The surface this nanobody covered was a patch of beta strands and adjoining loops, with hydrophobic side chains lying close to acidic ones. It belonged to the target, an ATP synthase F1 complex delta/epsilon subunit N-terminal domain-containing protein from Clostridia. All structures and outcomes here were computed from models of the interface, not measured.

Target sequence: MKSFALKILTPERTAFDGIVECLTVTDVNGLVTVLSGHAPMVSVLAPGPLMLLADGKKHIGQTSAGLLHVTREETAVIVDSFEWDAEPKE

Starting nanobody, numbered sequentially rather than by an antibody scheme: QVQLQESGGGLVQAGGSLRLSCAASGSVSNIRISGWYRQAPGKQREFVAISLGGRAEYAGSVKGRFTISRDNAKNTVYLQMNSLEPEDTAVYYCNVIIRGQVYWGQGTQVTVSA

Co-folded model of the target and the binder:
Amino acid sequence: MKSFALKILTPERTAFDGIVECLTVTDVNGLVTVLSGHAPMVSVLAPGPLMLLADGKKHIGQTSAGLLHVTREETAVIVDSFEWDAEPKE
Amino acid sequence: QVQLQESGGGLVQAGGSLRLSCAASGSVSNIRISGWYRQAPGKQREFVAISLGGRAEYAGSVKGRFTISRDNAKNTVYLQMNSLEPEDTAVYYCNVIIRGQVYWGQGTQVTVSA
């Protein structure tokens, strides 16, 4: 499965920095899924779940409202707060 | 509850400079995440610059030419734009994220003539 670089950023820390196969986040218009090769975009995120698939493993967390940047080099989730759901893989 | 007012746009010749300002008013606390985005006619809104946790990141197309900065005492975010090119022509929007809420300005037009 093709992969892409993802960062999850808050003002306090980089909550995730790695290679993922899939990212799903809560956009103000619904769920948005990003895969490798997704066209560049900027989207406004609503508070809600974030799911990523890394090395075949699903990880779920919760974001505040924020922004999603998709570029050809990387994808960034930029939020005021982020927490992994219970029992995260790392 | 938070209002953003952009200013500083206008018409400039290629190679010129502009400084955009974005003043925040209302129930403003410390601005820790702020950014600039732009939308040219017929294109999607694109990322230009973001300031986050004392760091700044830039789109590749503007890196080295644009600088984001902030004056927290005035609740104002700036974008210094140098070496402007016609391809920088767009409506420029600022945003801030305050307490998990995203606020946008109404935009300011920047037009760069050859």

The binder met this surface with all three CDR loops and with framework residues Tyr37, Phe47 and Trp104. Each variant was built on and compared with the best design so far, called the reference, which at first was the starting nanobody.

## Variant 1: Arg32Trp, Arg99Asn

In CDR1, Arg32 lay against target Pro11 and formed salt bridges with Glu12 and Asp80, while Arg99 in CDR3 only grazed Asp80. When it came to Arg32Trp with Arg99Asn, predicted binding got far worse.

Trp32 kept the proline contact but could not pair with the acids, Asn99 remained marginal, and binder Trp104 left target Leu67. Lost charge pairing probably contributed, though neither edit was tested alone.

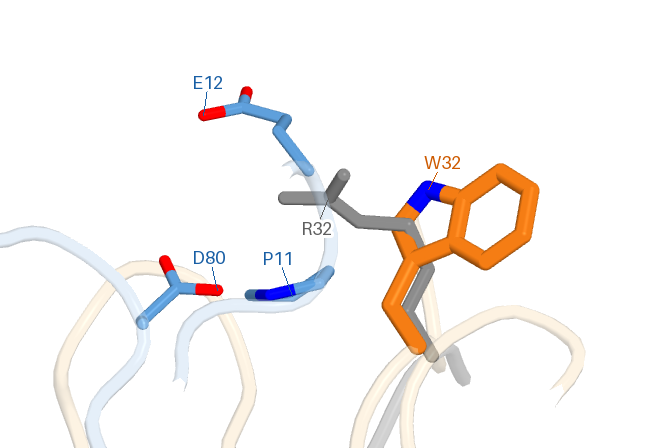
Arg32Trp beside target Pro11, Glu12 and Asp80, with the old side chain gray, the new one orange and target residues blue. Dashes in these pictures mark polar contacts in a single prediction; the text counts only contacts that most of the models share.

## Variant 2: Ser34Ala, Ile97Leu

Ser34 in CDR1 had no lasting target contact, and Ile97 in CDR3 rested on target Gly66 and Leu67. The modelled effect of Ser34Ala with Ile97Leu on binding was positive, and both entered the reference.

Ala34 also lacked a steady contact, whereas Leu97 shifted to target Ala65 and Asp80. Binder Ile33 gained target Val79, Ile50 gained His69, and Arg55 hydrogen-bonded to Thr14. Some contacts went, including the backbone hydrogen bond from binder Gly100 to target Asp80. The interface seemed to have resettled, and either edit could have been responsible.

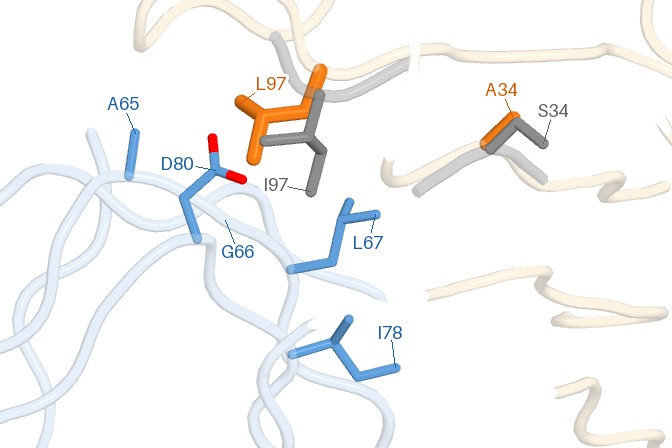
Ile97Leu and Ser34Ala with target Ala65, Gly66, Leu67, Ile78 and Asp80.

## Variant 3: Leu52Ile, Gly53Leu

In CDR2, Leu52 touched target Leu9 and Thr10, and Gly53 brushed Pro11. In the predictions, Leu52Ile with Gly53Leu appeared to compromise binding, so the pair was dropped.

Ile52 met target Leu9, Pro11 and Ile78, and Leu53 leaned on Pro11. These added contacts did not explain the decline; the loop may have needed glycine's backbone freedom.

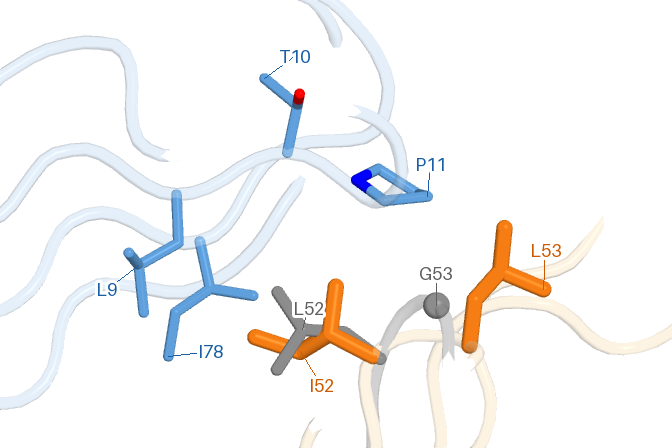
Leu52Ile and Gly53Leu with target Leu9, Thr10, Pro11 and Ile78.

## Variant 4: Gly54Ala

Gly54 in CDR2 made no consistent contact with the target. The Gly54Ala variant was predicted to enhance affinity and became the reference.

Ala54 only skimmed target Pro11, hardly enough to explain the gain. Its methyl group may have steadied the loop by limiting backbone motion.

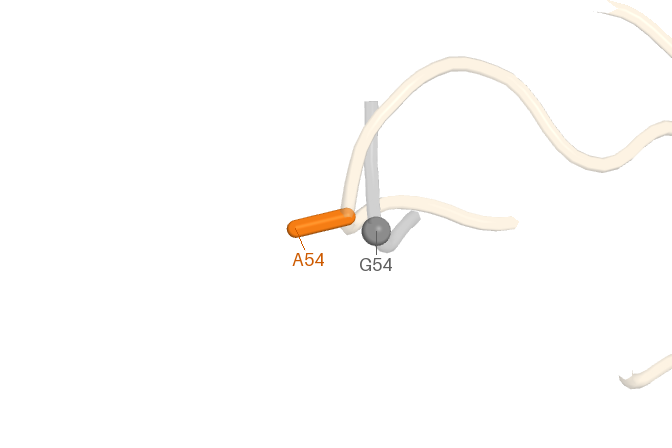
Gly54Ala, with no target residue near enough to be drawn.

## Variant 5: Leu52Asp, Glu57Leu

Leu52 lay on target Leu9 and Thr10, while Glu57, also in CDR2, touched Leu9 and sat near the like-charged Glu74. With Leu52Asp and Glu57Leu, expected binding got far worse.

The binder could not be placed reliably, leaving no contacts to interpret. Pushing a carboxylate against a hydrophobic patch was a plausible cause, but the edit at 57 could also have mattered.

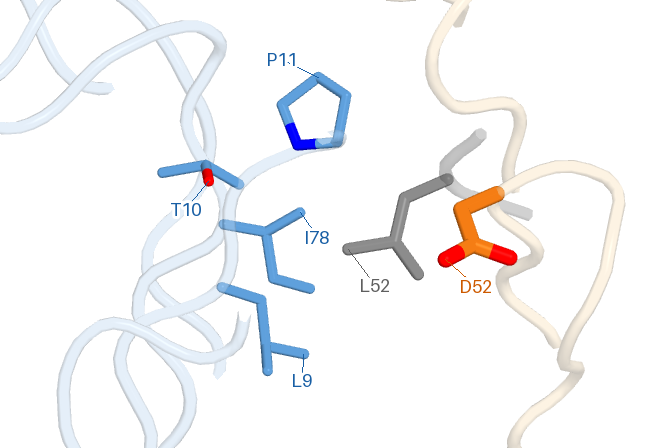
Leu52Asp with target Leu9, Thr10, Pro11 and Ile78.

## Variant 6: Ile33Ala

Ile33 in CDR1 nestled among target Pro11, Ile78, Val79 and Asp80. The computed effect of Ile33Ala on binding was strongly negative.

Ala33 held none of those contacts, and binder Arg55 lost its hydrogen bonds to the backbone of target Thr10 and Arg13. This single edit suggested that isoleucine both filled a hydrophobic site and helped position neighboring CDR2.

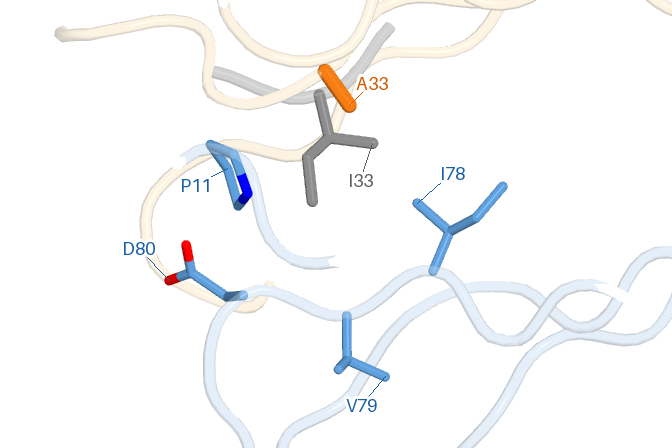
Ile33Ala with target Pro11, Ile78, Val79 and Asp80.

## Variant 7: Leu97Glu, Val102Pro

In CDR3, Leu97 touched target Ala65 and Val102 touched target Val44. As modelled, Leu97Glu with Val102Pro appeared to compromise binding severely.

Glu97 brought a negative charge close to target Asp80, and Pro102 scarcely reached Val44 and Ala65. CDR2 lost contacts too. Charge repulsion and proline's constrained backbone were both likely costs.

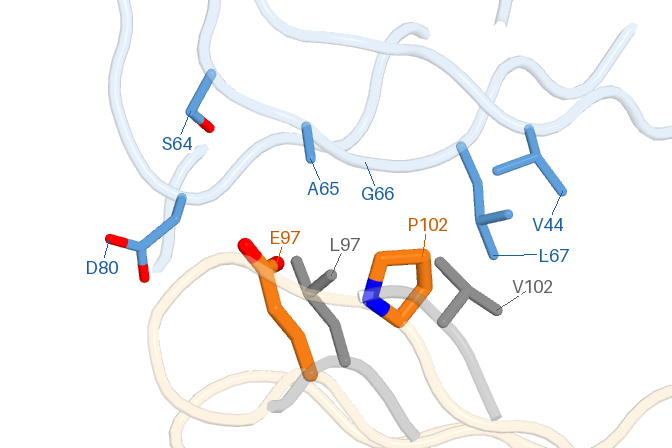
Leu97Glu and Val102Pro with target Val44, Ser64, Ala65, Gly66, Leu67 and Asp80.

## Variant 8: Ile33Met, Leu97Met

Ile33 spanned target Pro11 and Ile78 through Asp80, and Leu97 rested on Ala65. The variant combining Ile33Met and Leu97Met was predicted to lower affinity sharply.

Met33 kept only target Ile78 and added Leu67, while Met97 moved onto Val79 and Asp80. Binder Arg55 let go of target Arg13. Both positions remained hydrophobic, so shape probably mattered, with flexible methionine a poor substitute for a branched side chain at one or both.

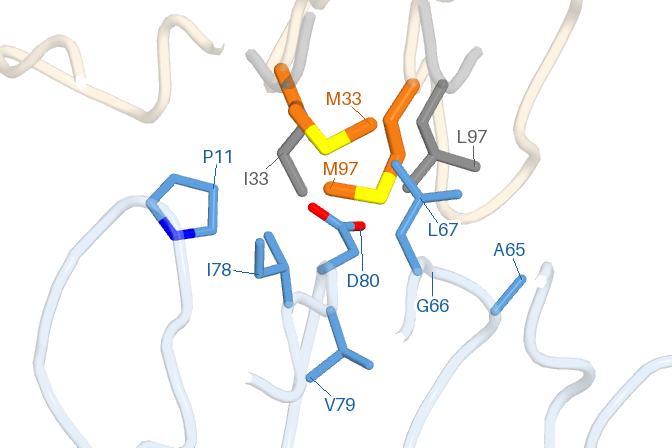
Leu97Met and Ile33Met with target Pro11, Ala65, Leu67, Ile78, Val79 and Asp80.

## Variant 9: Val102Ala

Val102 in CDR3 sat against target Val44. When it came to Val102Ala, predicted binding got far worse.

Ala102 still reached that valine, but binder Leu97 lost target Ala65. Valine's extra bulk likely buried more hydrophobic surface and supported the rest of CDR3.

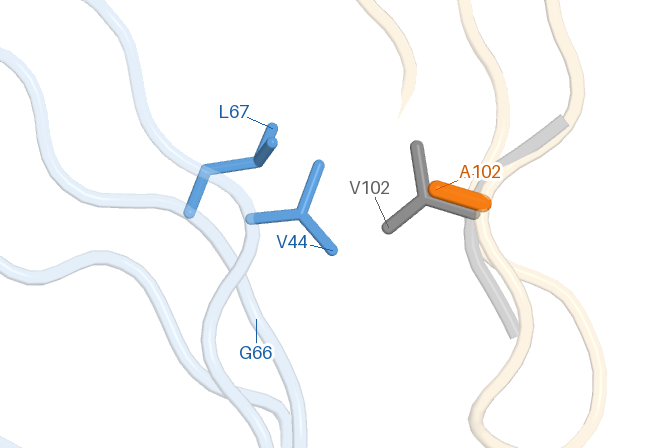
Val102Ala with target Val44, Gly66 and Leu67.

## Variant 10: Arg32Tyr, Leu52Ile

Arg32 touched target Pro11 and paired with Glu12 and Asp80, while Leu52 covered Leu9 and Thr10. The modelled effect of Arg32Tyr with Leu52Ile on binding was about neutral, and the reference stood.

Tyr32 retained the proline contact without the salt bridges, and Ile52 added target Pro11 and Ile78. Better packing may have offset the lost charge pairing, which evidently was not indispensable.

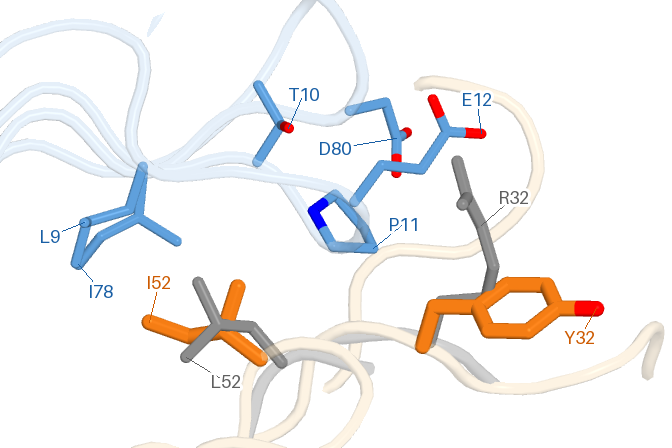
Leu52Ile and Arg32Tyr with target Leu9, Thr10, Pro11, Glu12, Ile78 and Asp80.

## Variant 11: Leu52Ile, Gln101Thr

Leu52 again started on target Leu9 and Thr10, and Gln101 in CDR3 had no stable contact. In the predictions, Leu52Ile with Gln101Thr appeared to boost binding, and both were carried forward.

Ile52 kept the leucine's contacts and extended to target Pro11 and Ile78, while Thr101 stayed unengaged. Branching nearer the backbone plausibly fitted this patch better, although an indirect contribution from Thr101 could not be excluded.

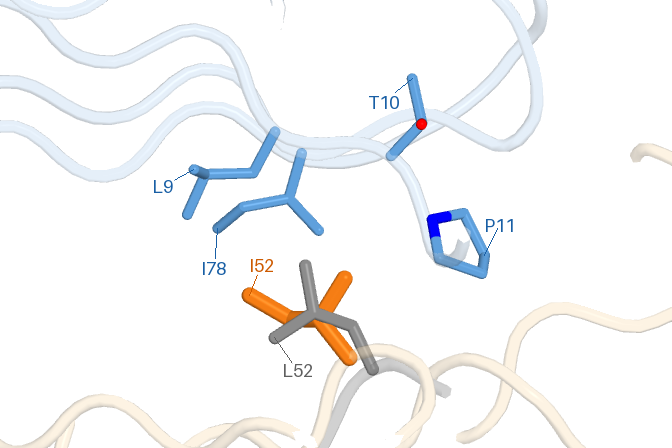
Leu52Ile with target Leu9, Thr10, Pro11 and Ile78.

## Variant 12: Gly100Gln

Gly100 in CDR3 made glancing contact with target Ala65. The Gly100Gln variant was predicted to roughly preserve affinity and was not adopted.

Gln100 lay against target Ser64 and Ala65 and hydrogen-bonded to the latter's backbone. The cost of ordering and desolvating a flexible polar side chain may have cancelled these gains.

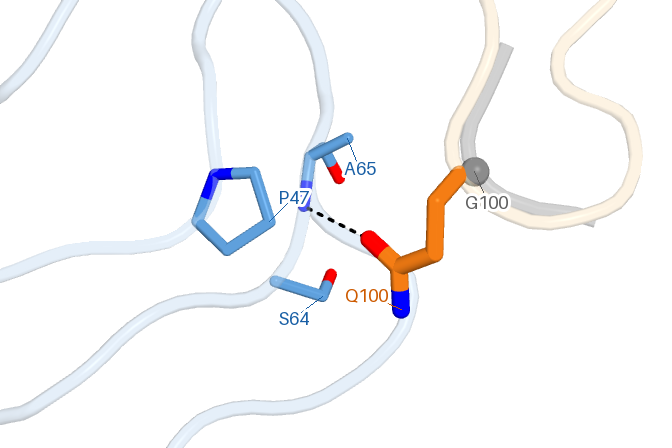
Gly100Gln with target Pro47, Ser64 and Ala65.

## Variant 13: Arg32Lys, Arg55Tyr

Arg32 bridged target Glu12 and Asp80 beside Pro11. Arg55 in CDR2 lay along target Arg13 and hydrogen-bonded to Thr14 and the backbone of Thr10 and Arg13. With Arg32Lys and Arg55Tyr, expected binding got worse.

Lys32 kept target Pro11 and Glu12 but lost Asp80. Tyr55 touched target Leu9 and retained only the hydrogen bond to Thr10. Arginine's broad guanidinium group can engage several partners at once, an ability probably missed at one or both sites.

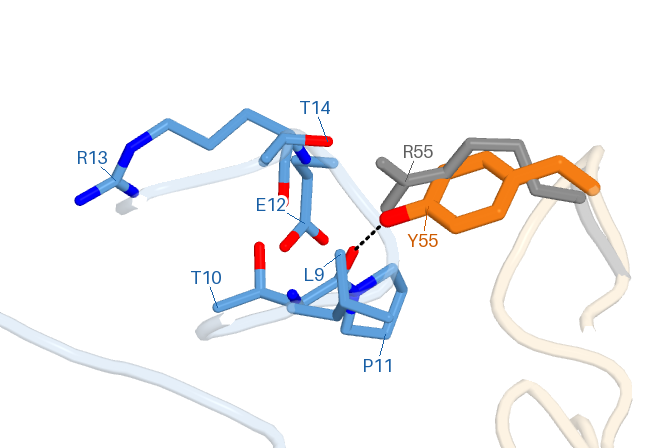
Arg55Tyr with target residues Leu9 through Thr14.

## Variant 14: Ile52Thr, Val102Ser

Ile52 covered target Leu9, Thr10, Pro11 and Ile78, and Val102 now met Val44 and Leu67. The computed effect of Ile52Thr with Val102Ser on binding was strongly negative.

Thr52 only brushed its patch, Ser102 had no steady partner, and binder Arg55 lost its hydrogen bonds to the target backbone. Smaller, polar side chains likely left the hydrophobic surfaces poorly covered, though each edit's share was unresolved.

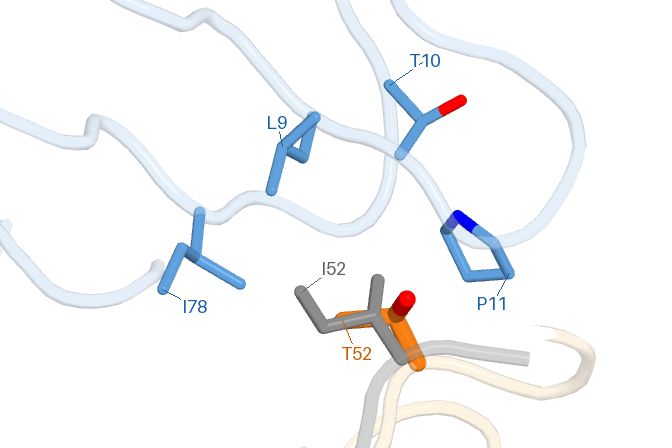
Ile52Thr with target Leu9, Thr10, Pro11 and Ile78.

## Variant 15: Ala54Gly, Ile98Leu

Ala54 grazed target Pro11, and Ile98 in CDR3 had no persistent contact. As modelled, Ala54Gly with Ile98Leu appeared neutral for binding, leaving the reference unchanged.

Neither new residue engaged the target steadily, so the contacts did not explain why undoing an earlier gain cost so little. Leu98 may have compensated, or alanine may have mattered less in the newer reference.

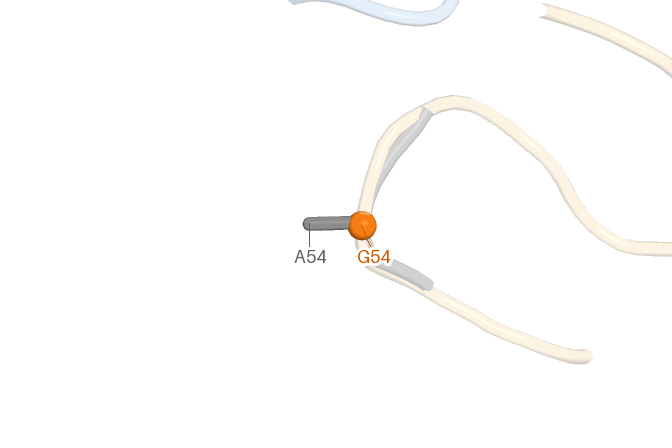
Ala54Gly, with no target residue close enough to be shown.

## Variant 16: Ile33Trp, Ile50Leu

Ile33 contacted target Pro11 and Ile78 through Asp80, while Ile50 in CDR2 touched His69 and Ile78. The variant pairing Ile33Trp with Ile50Leu was predicted to lower affinity.

Trp33 settled on target Gly66, Leu67 and Ile78, and Leu50 lost His69. Binder Ile52, Leu97 and Val102 also gave up contacts, although the framework gained some. The large indole may have forced a poorer overall fit, with Leu50 possibly contributing.

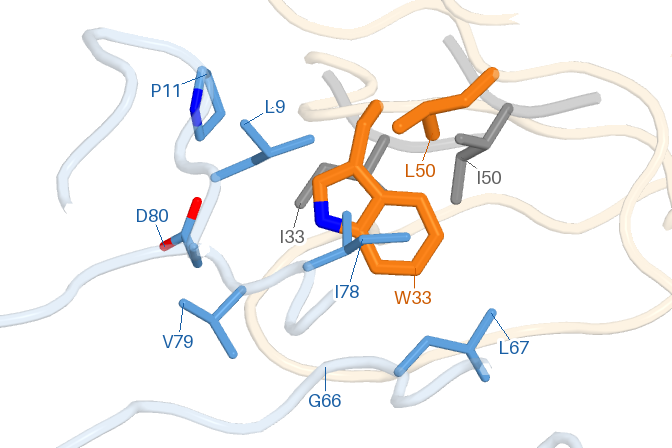
Ile33Trp and Ile50Leu with target Leu9, Pro11, Gly66, Leu67, Ile78, Val79 and Asp80.

## Variant 17: Asn95Glu

Asn95, at the start of CDR3, lightly touched target Leu67. When it came to Asn95Glu, predicted binding got worse.

Both Glu95 and binder Trp104 now pressed against that leucine. Holding a carboxylate against a hydrophobic side chain probably cost more than the closer packing returned.

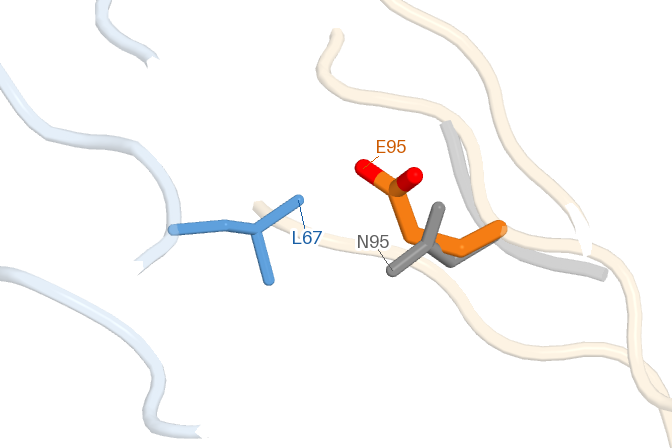
Asn95Glu with target Leu67.

## Variant 18: Arg32Lys, Gly100Tyr

Arg32 rested on target Pro11 and paired with Glu12 and Asp80, while Gly100 skimmed Ala65. The modelled effect of Arg32Lys with Gly100Tyr on binding was negative.

Lys32 again missed target Asp80, as now did binder Ile33, and Tyr100 hardly reached Ala65. The repeated loss suggested that lysine stood in poorly for arginine, although it was never tested alone.

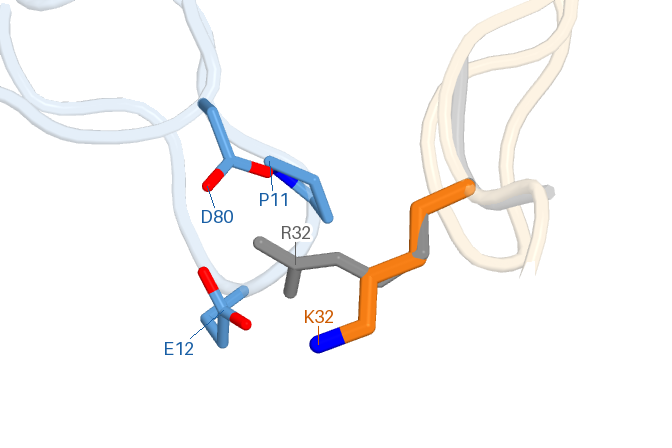
Arg32Lys with target Pro11, Glu12 and Asp80.

## The final design and the target's preferences

The best design was variant 11, carrying Ser34Ala, Leu52Ile, Gly54Ala, Ile97Leu and Gln101Thr. It was predicted to bind far better than the starting nanobody, with a confidently modelled interface.

Final sequence: QVQLQESGGGLVQAGGSLRLSCAASGSVSNIRIAGWYRQAPGKQREFVAISIGARAEYAGSVKGRFTISRDNAKNTVYLQMNSLEPEDTAVYYCNVLIRGTVYWGQGTQVTVSA

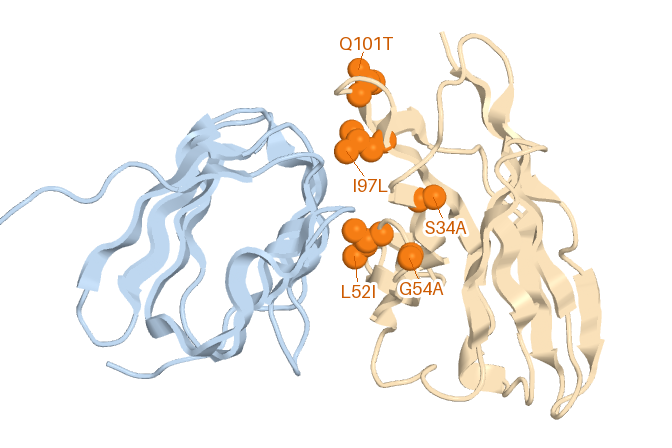
The final complex, with the target pale blue, the binder pale orange and side chains differing from the start as orange spheres.

The predictions favored branched, medium-sized hydrophobic side chains at the core of the interface. Binder Ile33 and Ile52 shared target Pro11 and Ile78, Val102 covered Val44 and Leu67, and Leu97 rested on Ala65 and Asp80. Evidence was firmest for Ile33 and Val102, where alanine alone caused a large predicted loss. Binder Ile50, Tyr37 and Phe47 gathered around target His69, though the two aromatics were never edited.

Around that core, the predictions leaned toward arginine at binder position 32, paired with target Glu12 and Asp80, and at 55, hydrogen-bonded to Thr10, Arg13 and Thr14. Both preferences rested on combined edits. Small residues appeared to suit binder positions 53 and 54.

The models disfavored variants with acids at binder positions 52, 95 or 97, a smaller, more flexible or much bulkier residue at 33, small polar residues at 52 and 102, or proline at 102. Added contacts alone were a poor guide, and the predictions generally favored keeping the hydrophobic fit and the surrounding polar bonds intact together.